# Redesigning a nanobody paratope against ribosomal protein uS15

The target is small ribosomal subunit protein uS15 from an unclassified member of the Elusimicrobiota, a protein that binds 16S ribosomal RNA in the small subunit. The binder is a nanobody of 119 residues.

Target sequence: MAITKEAKKTIIDEYRANPKDSGSSAVQIAILTRQIENLANHFKAASKDYASRQGLLKMVSRRKQLLNYLKKSSPERYQQIIQKLDLRK

Starting nanobody: EVQLLESGGGLVQPGGSLRLSCAASGRTSGILSLAWFRQAPGKERELVSEILAGTIINYADSVKGRFTISRDNSKNTLYLQMNSLKPEDTAVYYCNAKVDGDTGIVDYWGQGTLVTVSS

Folding the sequences together gives this model.
């Protein structure tokens, strides 16, 4: 399950807080969300891929950790990210 | 820690329907996946259906089109709607949760609810 260089750059540009931000919590949450979506689509076609199931759960766990951190450290940014991710779905 | 309590099992005729429930309590915010498993006498426990990461739904081939998994987040309850039941569906049905733990993902299981499909 891979995200293209172009898709990753688009996500970084969309969610960065400033031009140098490529690794902040918001950026990482957005990248993980795309990766989770890609893997979910894979499971619709290959539901017996048990190794990828573990990877999916680890990504979901990491995204929850980042969201919890963001909620505590920057509640306004947290609300923006939650809203923006919901609107894209 | 998460506690799981199944209910809704019983005796039903072939072609009938049952709805299983699994009430989750405790630290439910750490739940990463919820699932139903079943174990027939003399057989290994098998996956029936699951909700991975809150959104990805899978079914075993043997129940696809007949069973529907769902959840009610306001009640922390997982459901399994079982339609067009067959004698082969007779088993103890178990609720499973995979939860974020300190050293990795931890499985929690309910005690099970018996479903008997018999004419």
């Amino acid at each position: 399950m891979a995200i293209t260089k172009e898709a990753k750059k688009t996500i970084i540009d969309e969610y960065r807080a400033n031009p140098k931000d490529s690794g902040s919590s918001a950026v990482q949450i957005a990248i993980l969300t795309r990766q989770i979506e890609n893997l979910a689509n894979h499971f619709k076609a290959a539901s017996k891929d048990y190794a990828s199931r573990q990877g999916l759960l680890k990504m979901v766990s990491r995204r929850k950790q980042l969201l919890n951190y963001l909620k505590k450290s920057s509640p306004e940014r947290y609300q923006q990210i939650i809203q923006k991710l919901d609107l894209r779905k | 820690e998460v506690q799981l309590l199944e209910s809704g099992g019983g005796l039903v005729q072939p072609g009938g329907s049952l709805r299983l429930s699994c009430a989750a309590s405790g630290r439910t915010s750490g739940i990463l996946s919820l699932a139903w498993f079943r174990q027939a006498p003399g057989k290994e426990r098998e996956l029936v259906s699951e909700i991975l990461a809150g959104t990805i739904i899978n079914y075993a081939d043997s129940v696809k089109g007949r069973f529907t998994i769902s959840r009610d987040n306001s009640k922390n309850t997982l459901y399994l709607q079982m339609n067009s039941l067959k004698p082969e569906d007779t088993a103890v049905y178990y609720c499973n949760a995979k939860v974020d733990g300190d050293t990795g993902i931890v499985d929690y299981w309910g005690q099970g609810t018996l479903v008997t499909v018999s004419s």

Both chains are numbered sequentially as shown, not by an antibody scheme. No binding is measured here: the structures are computed, and the effect of each sequence change is inferred from how well a structure prediction model rates the resulting interface.

The modelled site is mostly helical. At its center is a greasy surface formed by the target's I36, A40, F43, L56, L57 and V60. Around it lie basic residues, K44, R53, K58, R63 and K64, with Y50 and S61 adding polar groups and S47 and K89 contributing from loops.

In the starting model, the nanobody covers this surface with all three CDRs. L32 in CDR1 rests against L57 and S61. In CDR2, L52 contacts R53 and L56, A53 contacts L56, I56 reaches A40, F43 and L56, and E50 forms a salt bridge with R53. In CDR3, D100 hydrogen-bonds to S61 and I105 sits against L57. The backbone of S29 hydrogen-bonds to K64.

Each mutant below is compared with the parent sequence, meaning the best-scoring design up to that point.

## 1. L32→Y and L52→M

This mutant combines L32→Y in CDR1 with L52→M in CDR2. It scores below the parent sequence. The two leucines cover neighboring parts of the greasy surface, L32 on L57 and S61, L52 on R53 and L56. The model places neither replacement reliably, so their new contacts are unknown. The bulkier, more polar tyrosine may fit poorly beside L57, but the pair cannot be separated. The parent is unchanged.

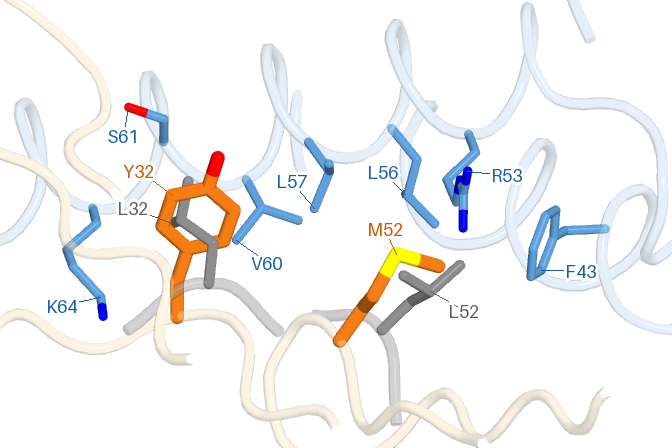
L32→Y and L52→M near target residues F43, R53, L56, L57, V60, S61 and K64, with the old side chains in gray, the new ones in orange and the target in blue. Dashes in these pictures mark polar contacts in a single prediction; the description keeps to bonds found in a majority of the models.

## 2. L32→F and L52→F

Here the same two leucines both become phenylalanine. The double mutant underperforms the parent in silico. Phenylalanine is as greasy as leucine, so lost hydrophobicity is an unlikely cause. The larger, flat rings may simply not fit where leucines did, at one site or both. Again the new side chains have no dependable placement, and the parent stays as it was.

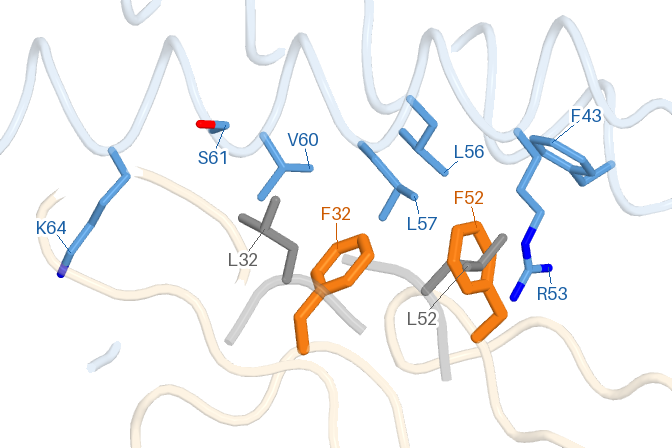
L52→F and L32→F shown with target residues F43, R53, L56, L57, V60, S61 and K64.

## 3. E50→I, L52→G and I56→V

Three CDR2 mutations come together: E50→I, L52→G and I56→V. The combination is predicted to diminish binding. In the parent, E50 pairs with the target's R53, L52 covers R53 and L56, and I56 contacts A40, F43 and L56. The mutant removes a charge, deletes one side chain and trims another. Less charge pairing and less greasy surface would plausibly both cost something, though the model gives no trustworthy new contacts and no way to apportion the loss. The parent is kept.

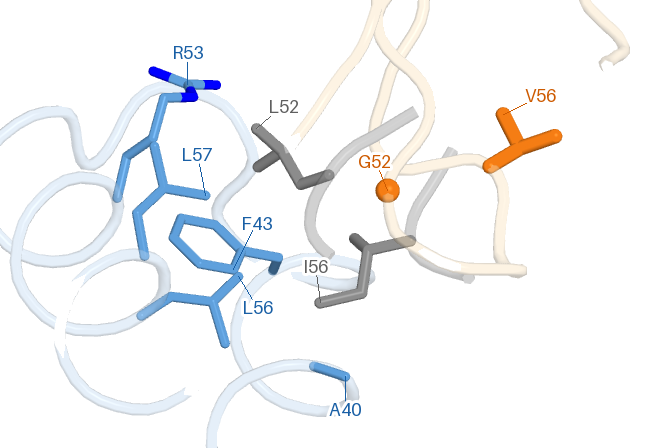
I56→V and L52→G, with the variant laid onto the earlier design's pose, near target residues A40, F43, R53, L56 and L57.

## 4. I31→E and I56→F

This mutant pairs I31→E in CDR1 with I56→F in CDR2. It scores level with the parent, so the pair is predicted to be tolerated but is not adopted. Residue 31 only grazes the target's K64 before and after. F56 gives up F43 and L56 but gains I36 and E37 while holding A40, so one greasy contact set seems to stand in for another. The S29 backbone hydrogen bond to K64 disappears without a visible penalty overall.

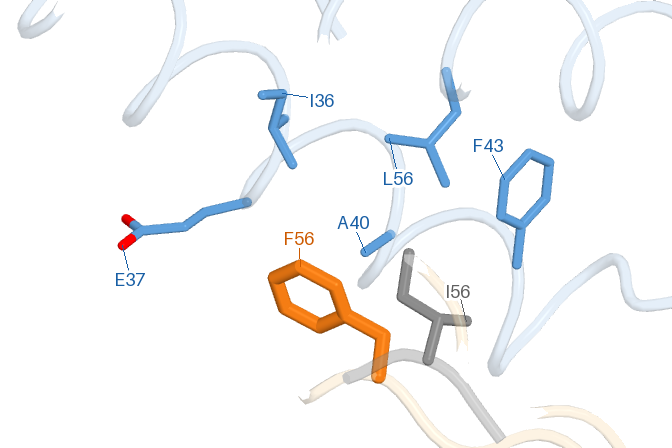
I56→F near target residues I36, E37, A40, F43 and L56.

## 5. L32→H, N58→E and D100→N

One mutation falls in each CDR: L32→H, N58→E and D100→N. Together they are predicted to be damaging. L32 had covered L57 and S61, N58 had lain lightly against F43, S47 and R53, and D100 had hydrogen-bonded to S61. Histidine is a more polar partner for L57 than leucine, which may contribute. None of the three new residues is placed with confidence, so the blame stays shared. The parent carries on unaltered.

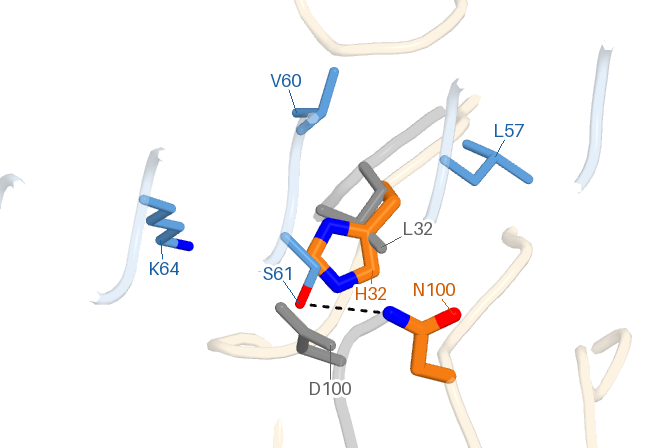
L32→H and D100→N near target residues L57, V60, S61 and K64.

## 6. L52→I

A single mutation, L52→I, changes only the shape of a greasy CDR2 side chain. It is predicted to be advantageous, and I52 enters the parent sequence. L52 touches R53 and L56, whereas I52 keeps only L56. The contact list therefore gets shorter while the score rises. Isoleucine's branching close to the backbone may suit the space against L56 better, but the contacts do not prove it.

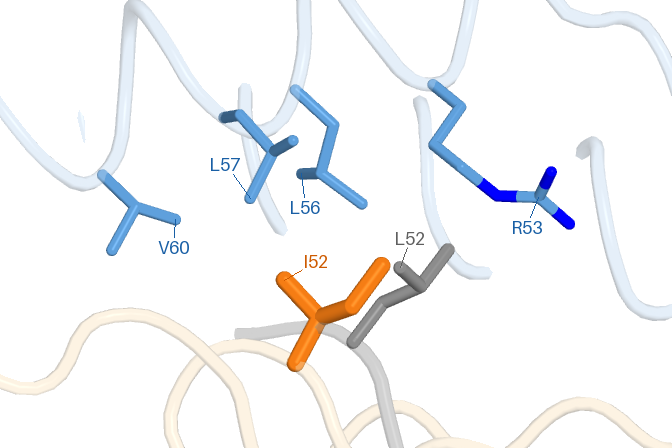
L52→I near target residues R53, L56, L57 and V60.

## 7. S29→G, A53→H and D100→G

The next mutant joins S29→G, A53→H and D100→G. The predicted loss is large. In the current parent, the S29 backbone bonds to K64, A53 lies against V60, and D100 hydrogen-bonds to S61. Glycine at 100 has no side chain with which to keep that bond, and histidine at 53 puts a larger, polar ring near a valine. Either could hurt, but the three changes are not separated and their new positions are uncertain. The parent remains.

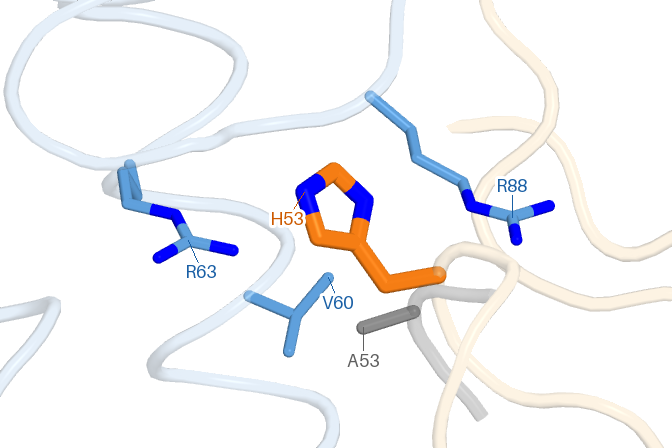
A53→H near target residues V60, R63 and R88.

## 8. I56→Y

I56→Y is tested alone. The mutant scores about the same as the parent, which is retained. I56 contacts A40 and L56, while Y56 keeps A40 and exchanges L56 for I36. The aromatic ring appears to find enough greasy surface to make up for what it leaves, consistent with the tolerance seen when phenylalanine occupied this position.

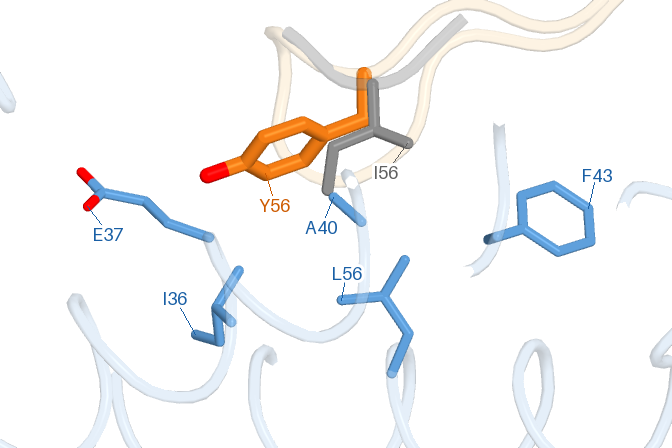
I56→Y near target residues I36, E37, A40, F43 and L56.

## 9. A53→F

A53→F replaces one of the smallest side chains in CDR2 with one of the largest. On its own, it is predicted to be severely damaging. A53 sits against the target's V60. Phenylalanine is greasy enough for a valine neighbor, so the likelier problem is size: the interface may have no room for a ring here. The model offers no firm placement for F53, and the parent keeps its alanine.

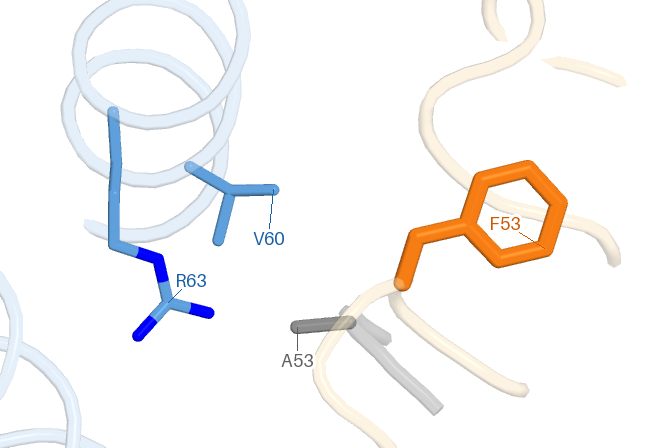
A53→F near target residues V60 and R63.

## 10. G30→N, I31→D and I52→H

This mutant combines G30→N and I31→D in CDR1 with I52→H in CDR2. It scores far below the parent. Residues 30 and 31 only graze K64, whereas I52 lies on L56. Histidine offers that leucine a more polar surface, a reasonable suspect, although the CDR1 changes cannot be cleared. The altered residues have no reliable modelled contacts, and nothing is carried forward.

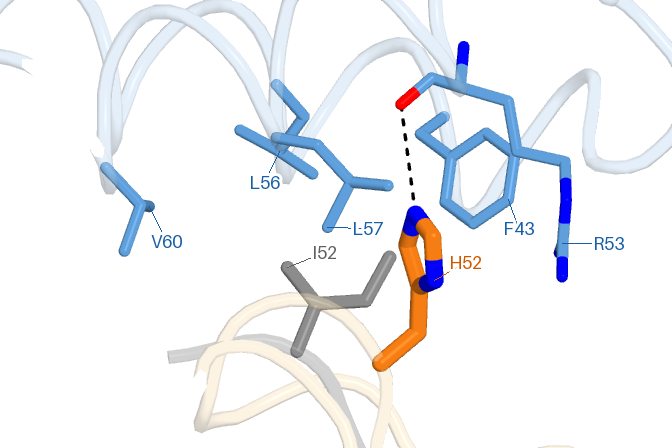
I52→H near target residues F43, R53, L56, L57 and V60.

## 11. I52→Y, I56→L and I105→D

Three isoleucines change at once: I52→Y and I56→L in CDR2, and I105→D in CDR3. The mutant is predicted to lose much of the parent's binding. I52 contacts L56, I56 contacts A40 and L56, and I105 contacts L57. Aspartate at 105 would set a negative charge against a leucine, an unfavorable match on general grounds. Still, no single mutation can be held responsible, and the parent is preserved.

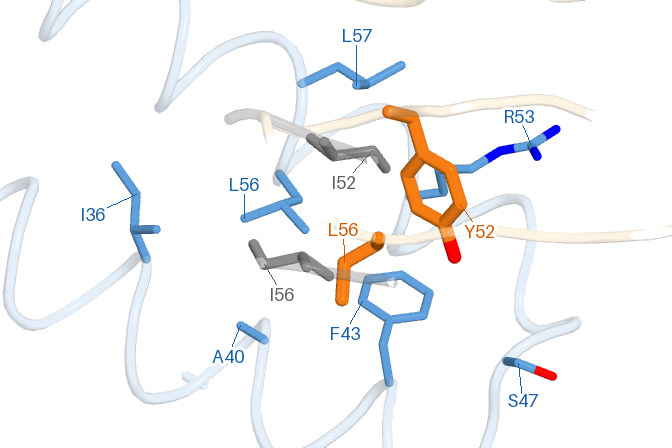
I52→Y and I56→L near target residues I36, A40, F43, S47, R53, L56 and L57.

## 12. I31→G

I31→G removes the whole side chain at one CDR1 position. There is no appreciable change in score, and the parent stays in place. Both I31 and G31 make only slight contact with K64. That the side chain can vanish at no predicted cost suggests that it contributes little in this model.

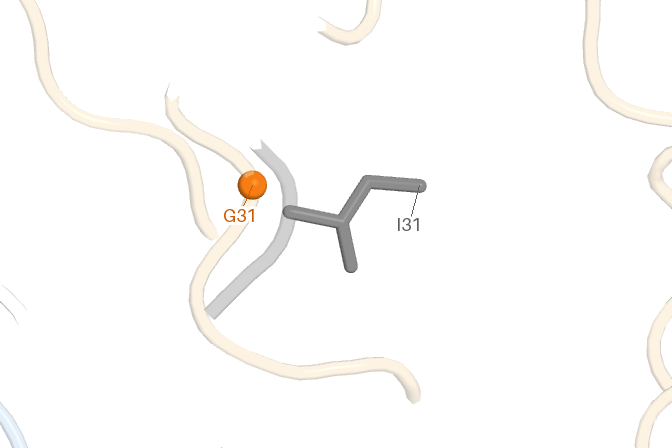
I31→G, with no target residue close enough to be drawn.

## 13. I31→N and E50→Y

I31→N is combined with E50→Y. The mutant matches the parent but does not replace it. N31 still only brushes K64. At position 50, the salt bridge to R53 is gone, and Y50 makes just light contact with F43 and R53. Meanwhile I52 gains L57. That extra greasy contact may offset the lost charge pair, which would make E50 useful but not indispensable.

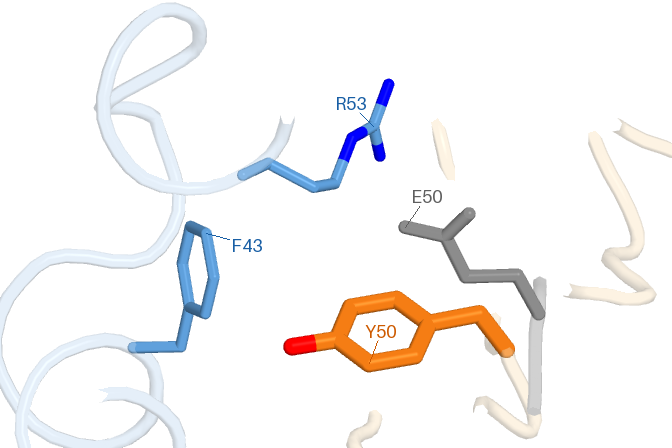
E50→Y near target residues F43 and R53.

## 14. I52→N

I52→N is a single mutation from a greasy side chain to a polar one. It causes a large predicted loss, and the parent keeps I52. Because nothing else changes, the effect belongs to this position. Asparagine is a poor chemical match for L56, the leucine that I52 covers, and that mismatch is the simplest explanation. N52 itself has no confident placement.

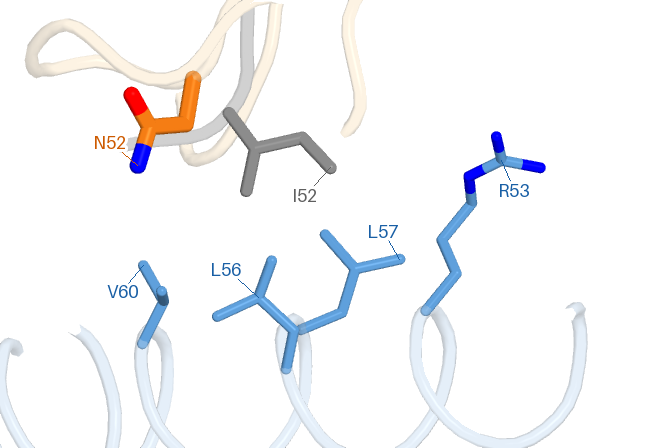
I52→N, with the variant laid onto the earlier design's pose, near target residues R53, L56, L57 and V60.

## 15. S33→T, I56→M and N58→W

This mutant carries S33→T in CDR1 with I56→M and N58→W in CDR2. It falls far short of the parent in silico. S33 grazes L57, I56 covers A40 and L56, and N58 lightly meets F43. Tryptophan is the largest change and may be too bulky for its surroundings, but the model does not resolve where any of the three ends up. The parent is unaffected.

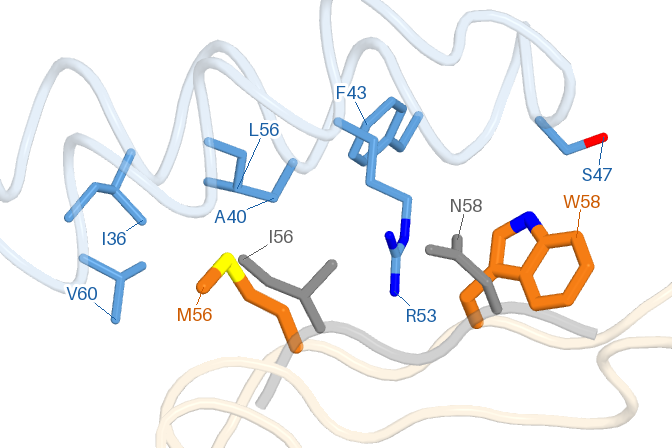
I56→M and N58→W near target residues I36, A40, F43, S47, R53, L56 and V60.

## 16. G54→S and K98→A

G54→S in CDR2 is joined to K98→A in CDR3. The pair is predicted to boost binding, and both mutations pass into the parent. S54 gains only a faint touch on K89. A98 keeps the contact with L57 that K98 had, and I105 now also reaches K58. Removing a positive charge from a binder that faces a basic surface may help, but the two mutations are never tested apart.

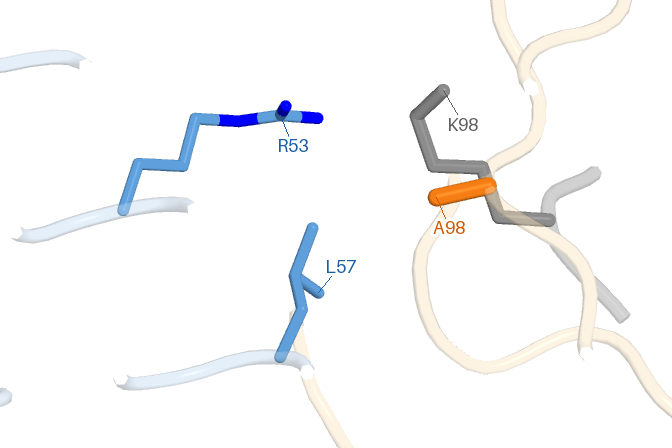
K98→A near target residues R53 and L57.

## 17. I31→L, I56→L and N58→F

The mutations are I31→L in CDR1 with I56→L and N58→F in CDR2. This mutant outperforms the parent, and all three are carried forward. The L31 backbone now hydrogen-bonds to K64, and L56 holds A40 just as I56 did. The widest change is at 58, where N58 met only F43 but F58 covers A40, F43, K44 and L56. A greasy ring on a greasy patch is a plausible source of the gain, though the trio is not dissected.

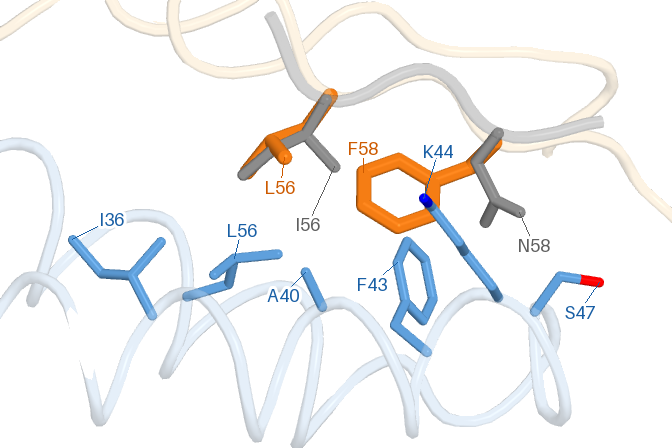
N58→F and I56→L near target residues I36, A40, F43, K44, S47 and L56.

## 18. E50→Q, L56→I and F58→Y

Three CDR2 mutations are combined: E50→Q, L56→I and F58→Y. The result scores far below the parent, which is kept. Q50 still hydrogen-bonds to R53 but loses the charge pairing, while D107 forms a new salt bridge with R53. I56 retains A40. Y58 leaves A40 and L56 and bonds to the backbone of S47. Less greasy cover from residue 58 may matter, yet the contacts do not fully explain so large a drop.

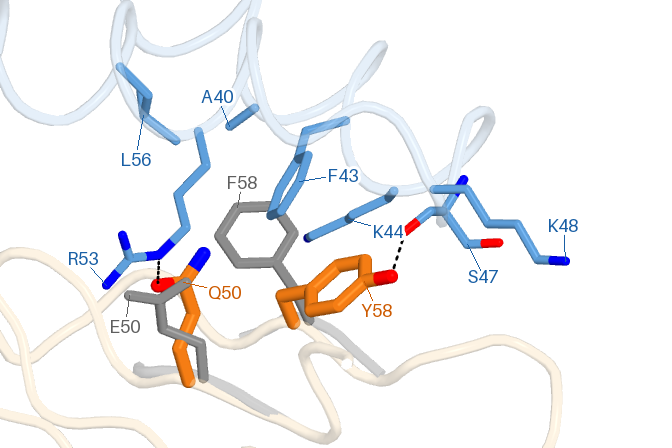
F58→Y and E50→Q near target residues A40, F43, K44, S47, K48, R53 and L56.

## 19. G30→D and L32→M

Two CDR1 mutations, G30→D and L32→M, make up this mutant. It is predicted to bind less well than the parent. D30 still only skims K64, despite their opposite charges. L32 contacts V60 and S61, while M32 contacts L57 and S61, and D107 gains a salt bridge with R53. On paper little is lost, so these contacts do not account for the result. The parent stands.

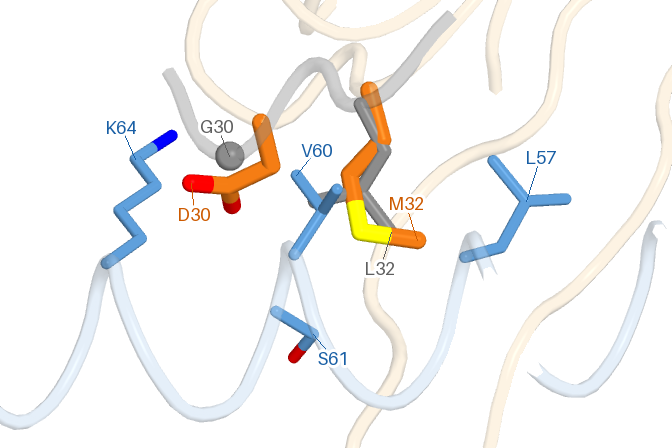
L32→M and G30→D near target residues L57, V60, S61 and K64.

## The final design

The best-scoring design is the mutant from section 17. It differs from the start by I31→L, L52→I, G54→S, I56→L, N58→F and K98→A, and it scores far above it.

Final nanobody: EVQLLESGGGLVQPGGSLRLSCAASGRTSGLLSLAWFRQAPGKERELVSEIIASTLIFYADSVKGRFTISRDNSKNTLYLQMNSLKPEDTAVYYCNAAVDGDTGIVDYWGQGTLVTVSS

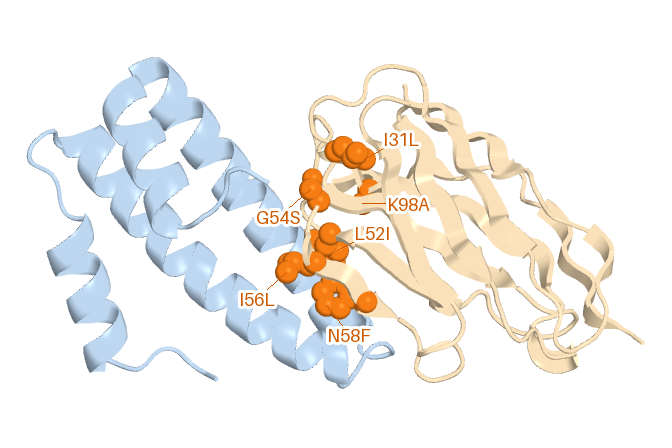
The whole final complex, with the target in pale blue, the binder in pale orange and the side chains that differ from the start as orange spheres.

## What this target wants from a binder

The model's confidence in the final interface is only moderate, so these lessons describe what the predictions favor. The clearest concerns position 52, which wants a branched greasy side chain against the target's L56 and L57. Isoleucine beats leucine there, and asparagine alone is severely damaging. Position 53, beside V60, should stay small: phenylalanine alone costs a great deal, and histidine appears only in a losing combination.

Position 56 is more forgiving. Tyrosine alone is tolerated, and leucine appears in both a winning and a losing combination, so the common need seems to be greasy or aromatic contact with A40. Phenylalanine at 58 spreads over A40, F43, K44 and L56 in the final model, but its own share of the gain is unproven. Glutamate, tryptophan and tyrosine there occur only in mutants that lose.

Leucine at 32 is best left alone, since tyrosine, phenylalanine, histidine and methionine all accompany losses, though never as single mutations. D100, bonded to S61, and I105, lying on L57 and K58, also look worth keeping on similarly indirect evidence. E50 suits the basic R53, yet one mutant without it holds level. Position 31 tolerates even glycine, so its side chain matters little.

Overall, the predictions favor a snug greasy center, with acidic groups facing the basic rim. They argue against polar side chains at position 52 and bulk at position 53.